# Swaps in a nanobody against Ichthyocystis riboflavin synthase

A lysine on a strand of Ichthyocystis riboflavin synthase marks this site: both CDR1 and CDR3 of the starting nanobody hydrogen-bond to it. All structures and binding outcomes here are computed, not measured.

Target: MFTGIISGVGRVISVCPKSSGASVFVELCRDRSSGFDLSLVSVGDSVCVSGVCLTVVSVTDAGCGFDVSAETLSCTCLLDVTGALVNLETSLRPSSLVGGHFVYGHVDCVGKIVVWRSVCDSQEMVVSIPPLFAPYIARKCSIAVDGISLTVNGVEDGVEDVRFSVNLIPHTLSHTTSSNFDLSTSVNVEVDMMARYASRCAEVFLNCSRNNGV

Starting nanobody: QVQLQESGGGLVQAGESLRLSCAASGGTSSISAMGWFRQAPGKEREFVASIKLKSGDTYAMDFVKGRFTISRDNSKNTLYLQMNSLKPEDTAVYYCAAMRFILGLKKEEYYDYWGQGTQVTVSS

Modelled complex:
Amino acid sequence: MFTGIISGVGRVISVCPKSSGASVFVELCRDRSSGFDLSLVSVGDSVCVSGVCLTVVSVTDAGCGFDVSAETLSCTCLLDVTGALVNLETSLRPSSLVGGHFVYGHVDCVGKIVVWRSVCDSQEMVVSIPPLFAPYIARKCSIAVDGISLTVNGVEDGVEDVRFSVNLIPHTLSHTTSSNFDLSTSVNVEVDMMARYASRCAEVFLNCSRNNGV
Amino acid sequence: QVQLQESGGGLVQAGESLRLSCAASGGTSSISAMGWFRQAPGKEREFVASIKLKSGDTYAMDFVKGRFTISRDNSKNTLYLQMNSLKPEDTAVYYCAAMRFILGLKKEEYYDYWGQGTQVTVSS
């Protein structure tokens, strides 16, 4: 369980294919990782890597190694790209501050950045995702993009996609991989679990009402 | 808009090789991954292999691992399936498919565009 408040930035140094999945090593970018303390990371811990919950299988002075399943690689981006920058967050502790929202590290889809533009000192980003996620996206809801907790400012439903807009403030740009985003960048997207439960409850209620004449 | 056309199927002897091609046209900039599925007579269509277009990373089922290789030619928008050491159980219609958004490379319901298929028959 995570918050979507990024504690460090890393780089994928190696991707070694295995019979099922890959071994991935992520080295910390020391200048951008002040909130990520490697001395507190142990083998068996959960770390969110650009929105993907992974189990640490090795720790060095430079970073962490992970075994990534073929299923995870088939559903996500970034972890299979040597040289890619990734966001890092350690799992919640009982004393942790929840500055964002609850992020599970279970990526729903890979989205595409379709708008990236400066607005004063911030960046406006619009992300395109499959239209099947439209029920889970609402203005002022939370969403995770590459593991970053963001607030949705607008939603546009289309036939071919749903698009949501977010604003990235300077703190987020300087403390995450988002400073390296551009048009057509692929990003890991996780919808808010609260929206899933709400949508599922509404679906069940509507089906019950149609069937019972309520 | 996106159209997929398979070619390269046919009749071969067991142990021989075939190379399938899939030409993609129309709106292809919207595609994030492409793959191959197959359907033997009386069976469900099954995933064979796929490739993420941006990273070039490939995924294949265990039953073809080491025998089948998926690749693409970026300059021609063409997907390939090299099939070596063919067995009679590889006899099927092979379908090329493409997806706009990566949701899961093995799930056929996530592929938005499909070719008409090409028959591969492997005789003993």

Numbering is sequential along each chain, not by an antibody scheme. Each step makes swaps in the incumbent, the best nanobody so far, and is compared with it.

## Step 1: Leucine in place of Lys54, asparagine in place of Gly104

Lys54 in CDR2 grazes target residues Ser184 to Ser186, while Gly104 in CDR3 brushes target Ser74 and Cys75. Predicted affinity is about the same, so the incumbent stays. Asn104 hydrogen-bonds to target Glu71 and rests against Cys75, and Leu54 skims Ser186, for no apparent net benefit.

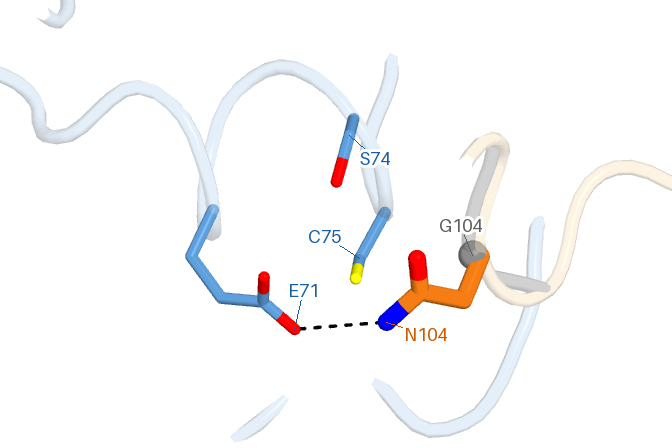
Asparagine (orange) in place of Gly104 (gray), with target Glu71, Ser74 and Cys75 (blue). The close-ups each come from a single predicted structure, whose polar contacts are dashed; the discussion ignores those that don't recur across predictions.

## Step 2: Valine in place of Ile102, aspartate in place of Gly104

Ile102 in CDR3 sits against target Cys75 and Val110 and pairs backbones with Val110; Gly104 makes little contact. The variant is predicted to bind worse. Val102 keeps the same partners, while Asp104 hydrogen-bonds to target Ser74 but lies near Glu71. Charge repulsion, valine's smaller size or both could be responsible.

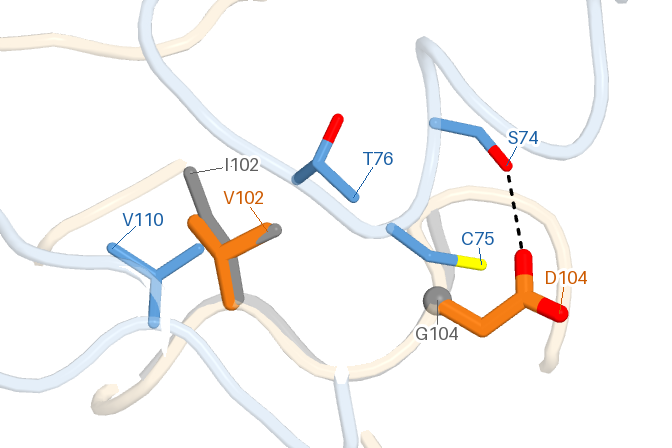
Valine in place of Ile102 and aspartate in place of Gly104, with target Ser74, Cys75 and Val110.

## Step 3: Isoleucine in place of Phe101, tyrosine in place of Leu105

In CDR3, Phe101 covers target Ser128, Ile129, Pro130 and Asp161, and Leu105 leans on target Ser74, sharing a backbone hydrogen bond. Predicted affinity is far lower, and the complex cannot be modelled reliably. Losing the broad ring is a plausible cause, but neither swap is isolated.

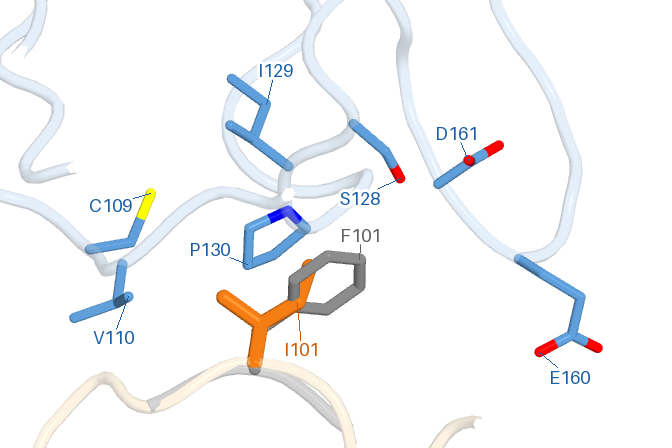
Isoleucine in place of Phe101, overlaid on the earlier pose, with target Ser128, Ile129, Pro130 and Asp161.

## Step 4: Isoleucine in place of Leu103

Leu103 in CDR3 touches target Cys109, Pro130 and Phe133. This swap is predicted to bind better and is carried forward. Ile103 retains only Pro130 in this model, so the contacts don't explain the gain. Its beta branching may suit the loop's conformation.

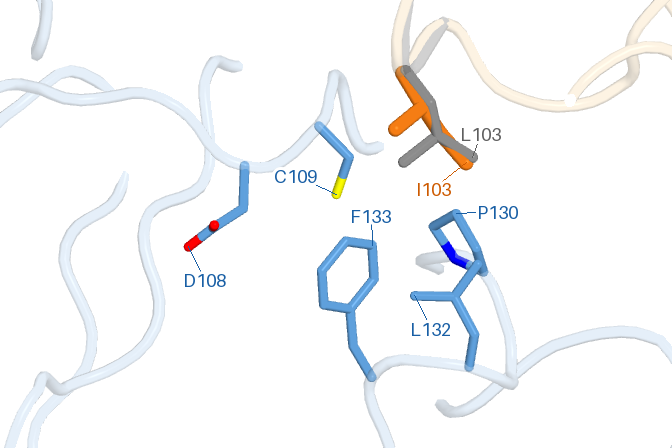
Isoleucine in place of Leu103, with target Cys109, Pro130 and Phe133.

## Step 5: Arginine in place of Ile102, tyrosine in place of Lys106

Ile102 lies against target Cys75 and Val110, while Lys106, further along CDR3, just reaches target Glu71. The pair is predicted to bind far worse, with no dependable placement. A long, charged arginine probably suits that nonpolar spot poorly, though Tyr106 may contribute.

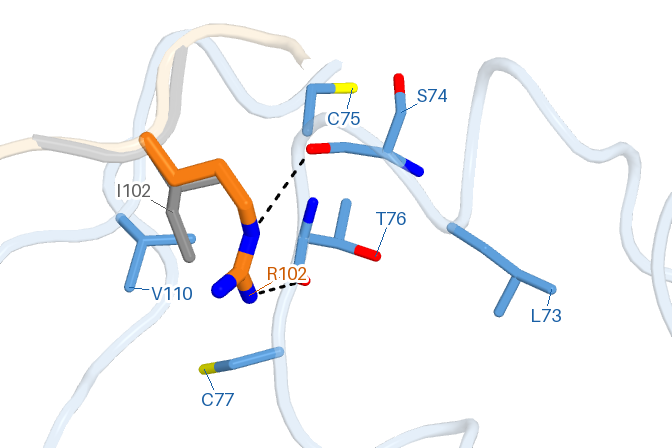
Arginine in place of Ile102, with target Leu73 to Cys77 and Val110.

## Step 6: Lysine in place of Ser30

Ser30 in CDR1 hydrogen-bonds through its backbone to target Lys112. Predicted affinity hardly moves, and serine stays. Lys30 keeps that bond and adds a salt bridge to target Glu160, which may only repay the cost of desolvating and ordering a flexible side chain.

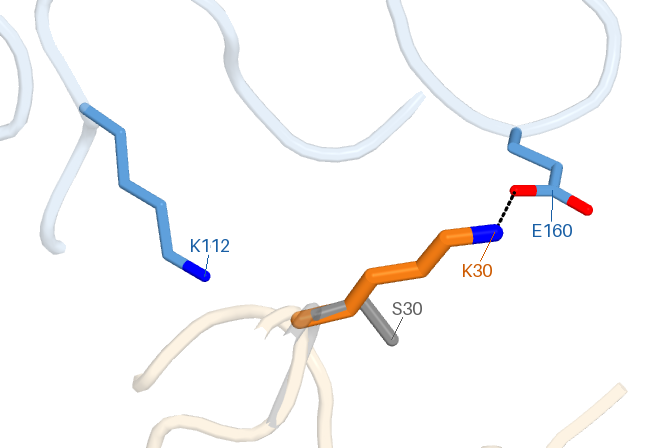
Lysine in place of Ser30, with target Lys112 and Glu160.

## Step 7: Arginine in place of Tyr59, serine in place of Phe101

Tyr59 in CDR2 touches target Leu73 and hydrogen-bonds to Asp80; Phe101 covers the patch around target Pro130. Predicted affinity comes out far lower, and the binding geometry is uncertain. As in step 3, removing Phe101 is a suspect, but again it comes with another swap.

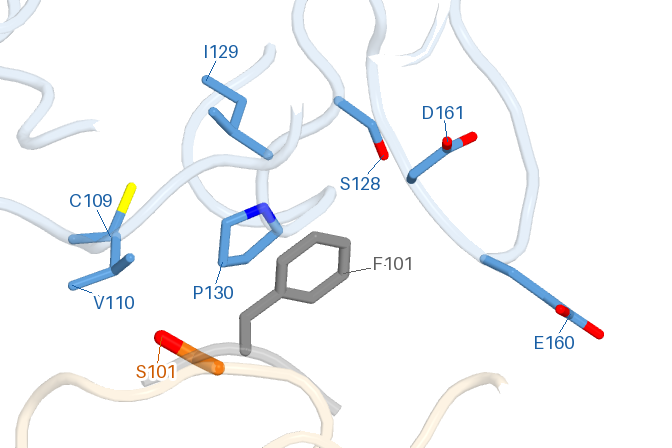
Serine in place of Phe101, overlaid on the earlier pose, with target Ser128, Ile129, Pro130 and Asp161.

## Step 8: Threonine in place of Ile102

Here Ile102, the partner of target Cys75 and Val110, changes alone. The nanobody is predicted to bind far worse and cannot be placed with confidence. Threonine is shaped like valine, which kept these contacts in step 2, so its polar hydroxyl is the likely problem.

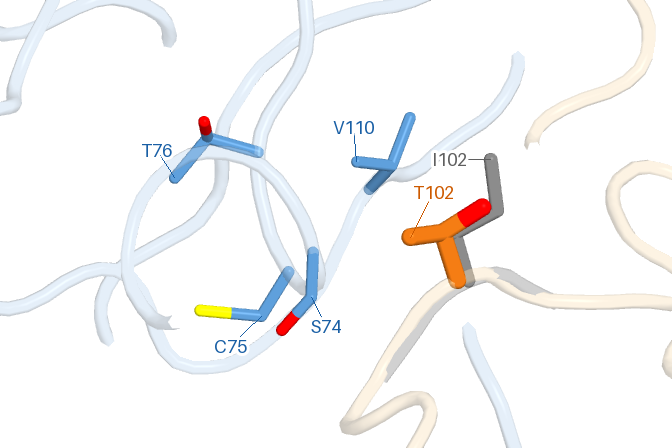
Threonine in place of Ile102, with target Ser74, Cys75, Thr76 and Val110.

## Step 9: Phenylalanine in place of Ser55, asparagine in place of Ile102

Ser55 in CDR2 lightly contacts target Asp80 and Val81, and Ile102 meets target Cys75 and Val110. Predicted affinity is far lower, leaving no trustworthy contacts to inspect. A polar residue at 102 could account for this, though the bulk of Phe55 cannot be excluded.

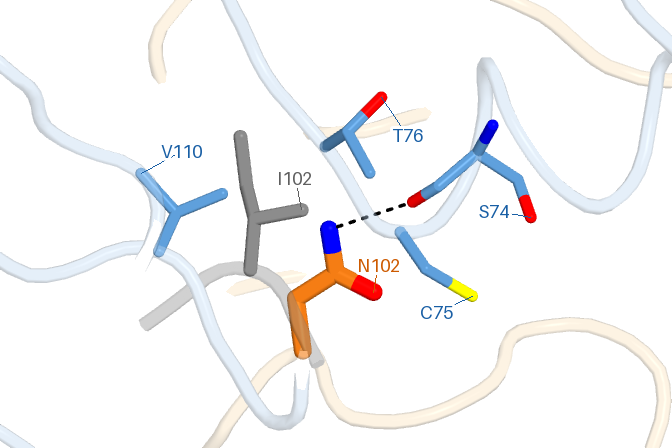
Asparagine in place of Ile102, with target Ser74, Cys75, Thr76 and Val110.

## Step 10: Tyrosine in place of Arg100

Arg100 in CDR3 forms a salt bridge with target Glu160 and hydrogen-bonds to its backbone, while its own backbone bonds to target Lys112. With tyrosine, predicted affinity is lower. Tyr100 keeps the Lys112 bond and lies against that lysine but loses Glu160, suggesting that the charge pairing is worth more than the added packing.

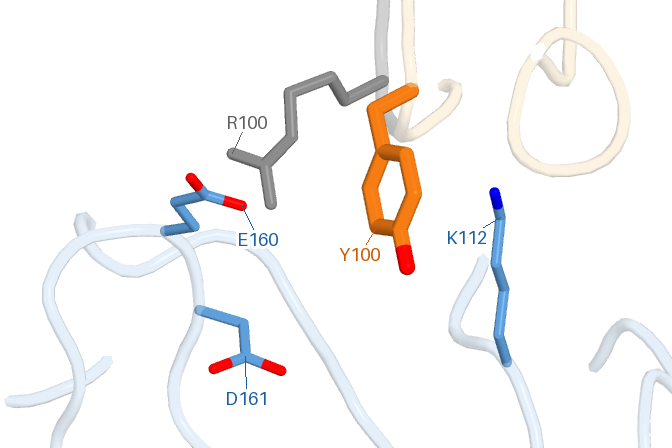
Tyrosine in place of Arg100, with target Lys112, Glu160 and Asp161.

## Step 11: Leucine in place of Lys52, aspartate in place of Gly104

Lys52 in CDR2 hydrogen-bonds to the backbone of target Leu73 and Thr76 and forms a salt bridge with Asp80. Gly104 brushes target Ser74 and Cys75. This variant is predicted to bind far worse, without a reliable structure. Leucine cannot make lysine's polar bonds, and aspartate may repel target Glu71, so both could hurt.

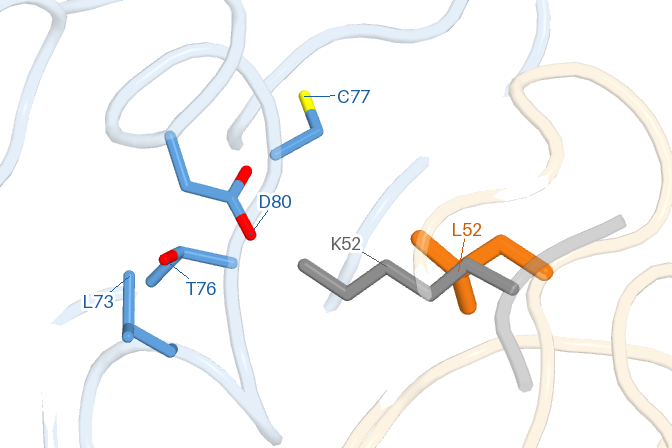
Leucine in place of Lys52, with target Leu73, Thr76, Cys77 and Asp80.

## Step 12: Serine in place of Ile102, tyrosine in place of Leu105

Ile102 and Leu105 pair backbones with target Val110 and Ser74, respectively. The result is far lower predicted affinity. Ser102 keeps Val110 but loses target Cys75, and Tyr105 touches target Glu71 and Ser74 without the backbone bond. Binder Ser55 gains contact with target Asp80, but binder Ser30, Ser32 and Arg100 lose their bonds to target Lys112, suggesting that the disturbance spreads across the interface.

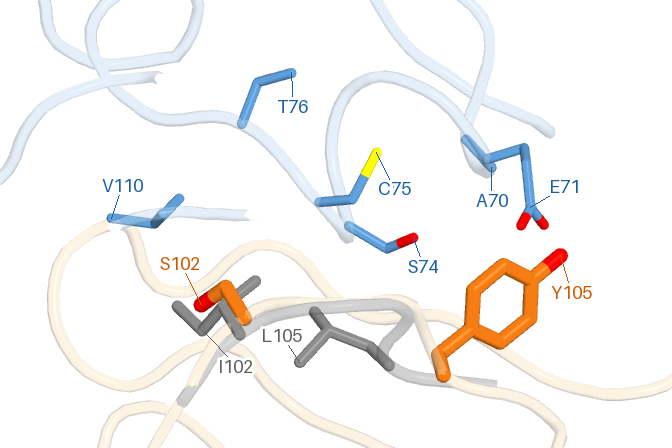
Serine in place of Ile102 and tyrosine in place of Leu105, with target Glu71, Ser74, Cys75 and Val110.

## Step 13: Serine in place of Asp57

Asp57 in CDR2 sits against target Asp80, another acid. Predicted affinity is higher, and Ser57 joins Ile103 in the incumbent. Serine hydrogen-bonds to Asp80, probably turning a repulsion into an attraction. Elsewhere, binder Lys54 bonds to target Ser186, Phe101 reaches target Lys112, and Lys106 forms a salt bridge with target Glu71.

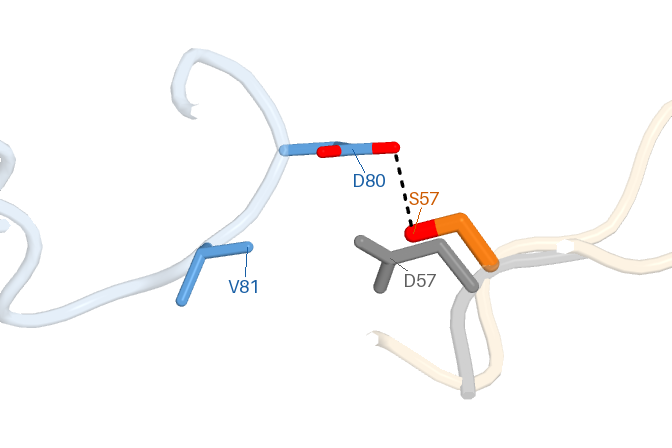
Serine in place of Asp57, with target Asp80 and Val81.

## Step 14: Tyrosine in place of Lys52

Lys52 links target Asp80 with the backbone of Leu73 and Thr76. The tyrosine variant is predicted to bind far worse. Tyr52 hydrogen-bonds to the target backbone at Leu73, Ser74 and Thr76, but the salt bridge goes, and binder Ser30, Lys54 and Ser57 lose contacts. Neutral hydrogen bonds apparently cannot replace the charge, and the ring may also shift the fit.

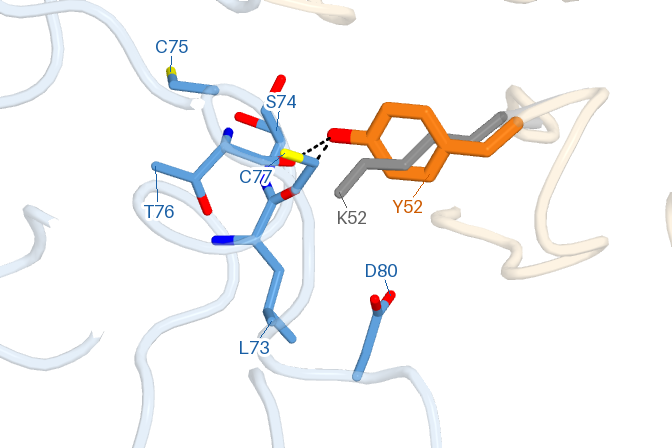
Tyrosine in place of Lys52, with target Leu73 to Cys77 and Asp80.

## Step 15: Isoleucine in place of Tyr59, serine in place of Gly104

Tyr59 now touches target Leu73 and Ser74 and hydrogen-bonds to Asp80 and the Leu73 backbone; Gly104 makes only glancing contact. The pair is predicted to bind better, and both swaps are kept. Ile59 touches only Leu73, Ser104 skims target Glu71, Ser74 and Cys75, and binder Lys54 loses its bond to target Ser186. These contacts don't explain the gain; serine may make CDR3 less floppy.

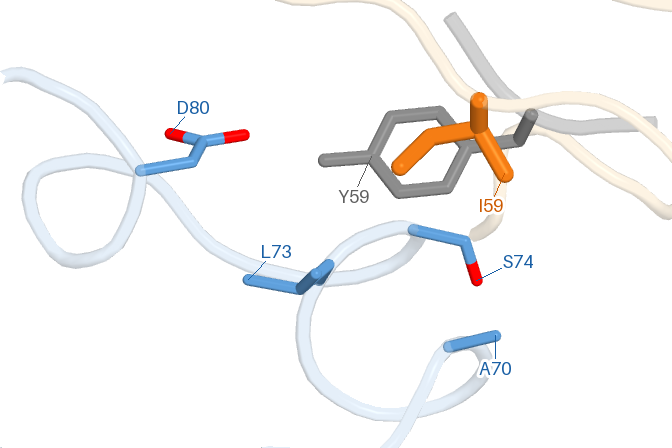
Isoleucine in place of Tyr59, with target Ala70, Leu73, Ser74 and Asp80.

## Step 16: Tyrosine in place of Ile59

Ile59 rests against target Leu73, and this swap restores the original residue while keeping Ser104. Predicted affinity is essentially unchanged, so Ile59 stays. Tyr59 touches target Ser74 without regaining its hydrogen bonds. Since either residue serves here, Ser104 is the likelier source of the previous gain.

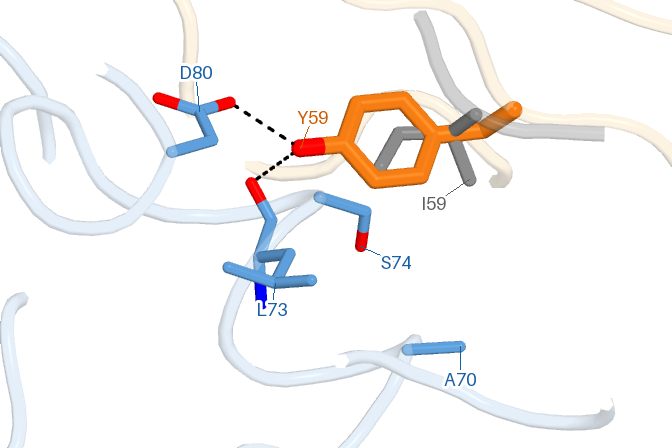
Tyrosine in place of Ile59, with target Ala70, Leu73, Ser74 and Asp80.

## The final design and what the target wants

The best design carries Ser57, Ile59, Ile103 and Ser104. It is predicted to bind far better than the start, with a confidently modelled interface.

Final nanobody: QVQLQESGGGLVQAGESLRLSCAASGGTSSISAMGWFRQAPGKEREFVASIKLKSGSTIAMDFVKGRFTISRDNSKNTLYLQMNSLKPEDTAVYYCAAMRFIISLKKEEYYDYWGQGTQVTVSS

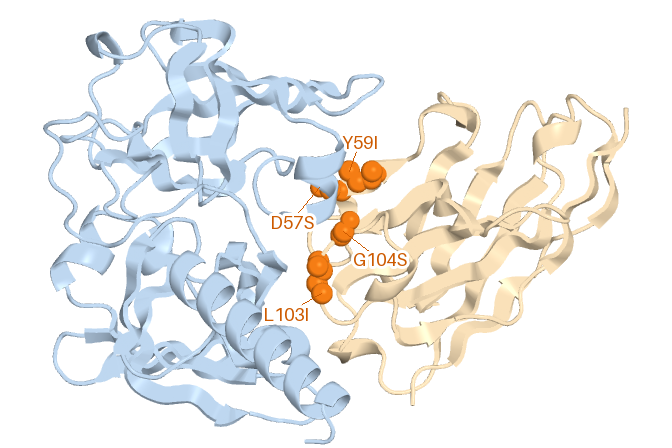
The final complex, target pale blue and binder pale orange, with side chains that differ from the start as orange spheres.

The predictions favor a hydrophobic CDR3 core: Ile102 against target Cys75 and Val110, Ile103 by target Pro130 and Phe133, and probably the ring of Phe101 over target Ser128 to Pro130. Backbone bonds from binder Ile102 and Leu105 hold this stretch in place. Around it, they favor positive charges facing acids, with Lys52 at target Asp80 and Arg100 at target Glu160, plus a small, neutral serine at binder position 57 and probably 104. Binder positions 30 and 59 allow some latitude.

They argue against polar or charged side chains at binder position 102, against removing the charge at 52 or 100, and against placing an acid beside target Asp80 or, less certainly, Glu71.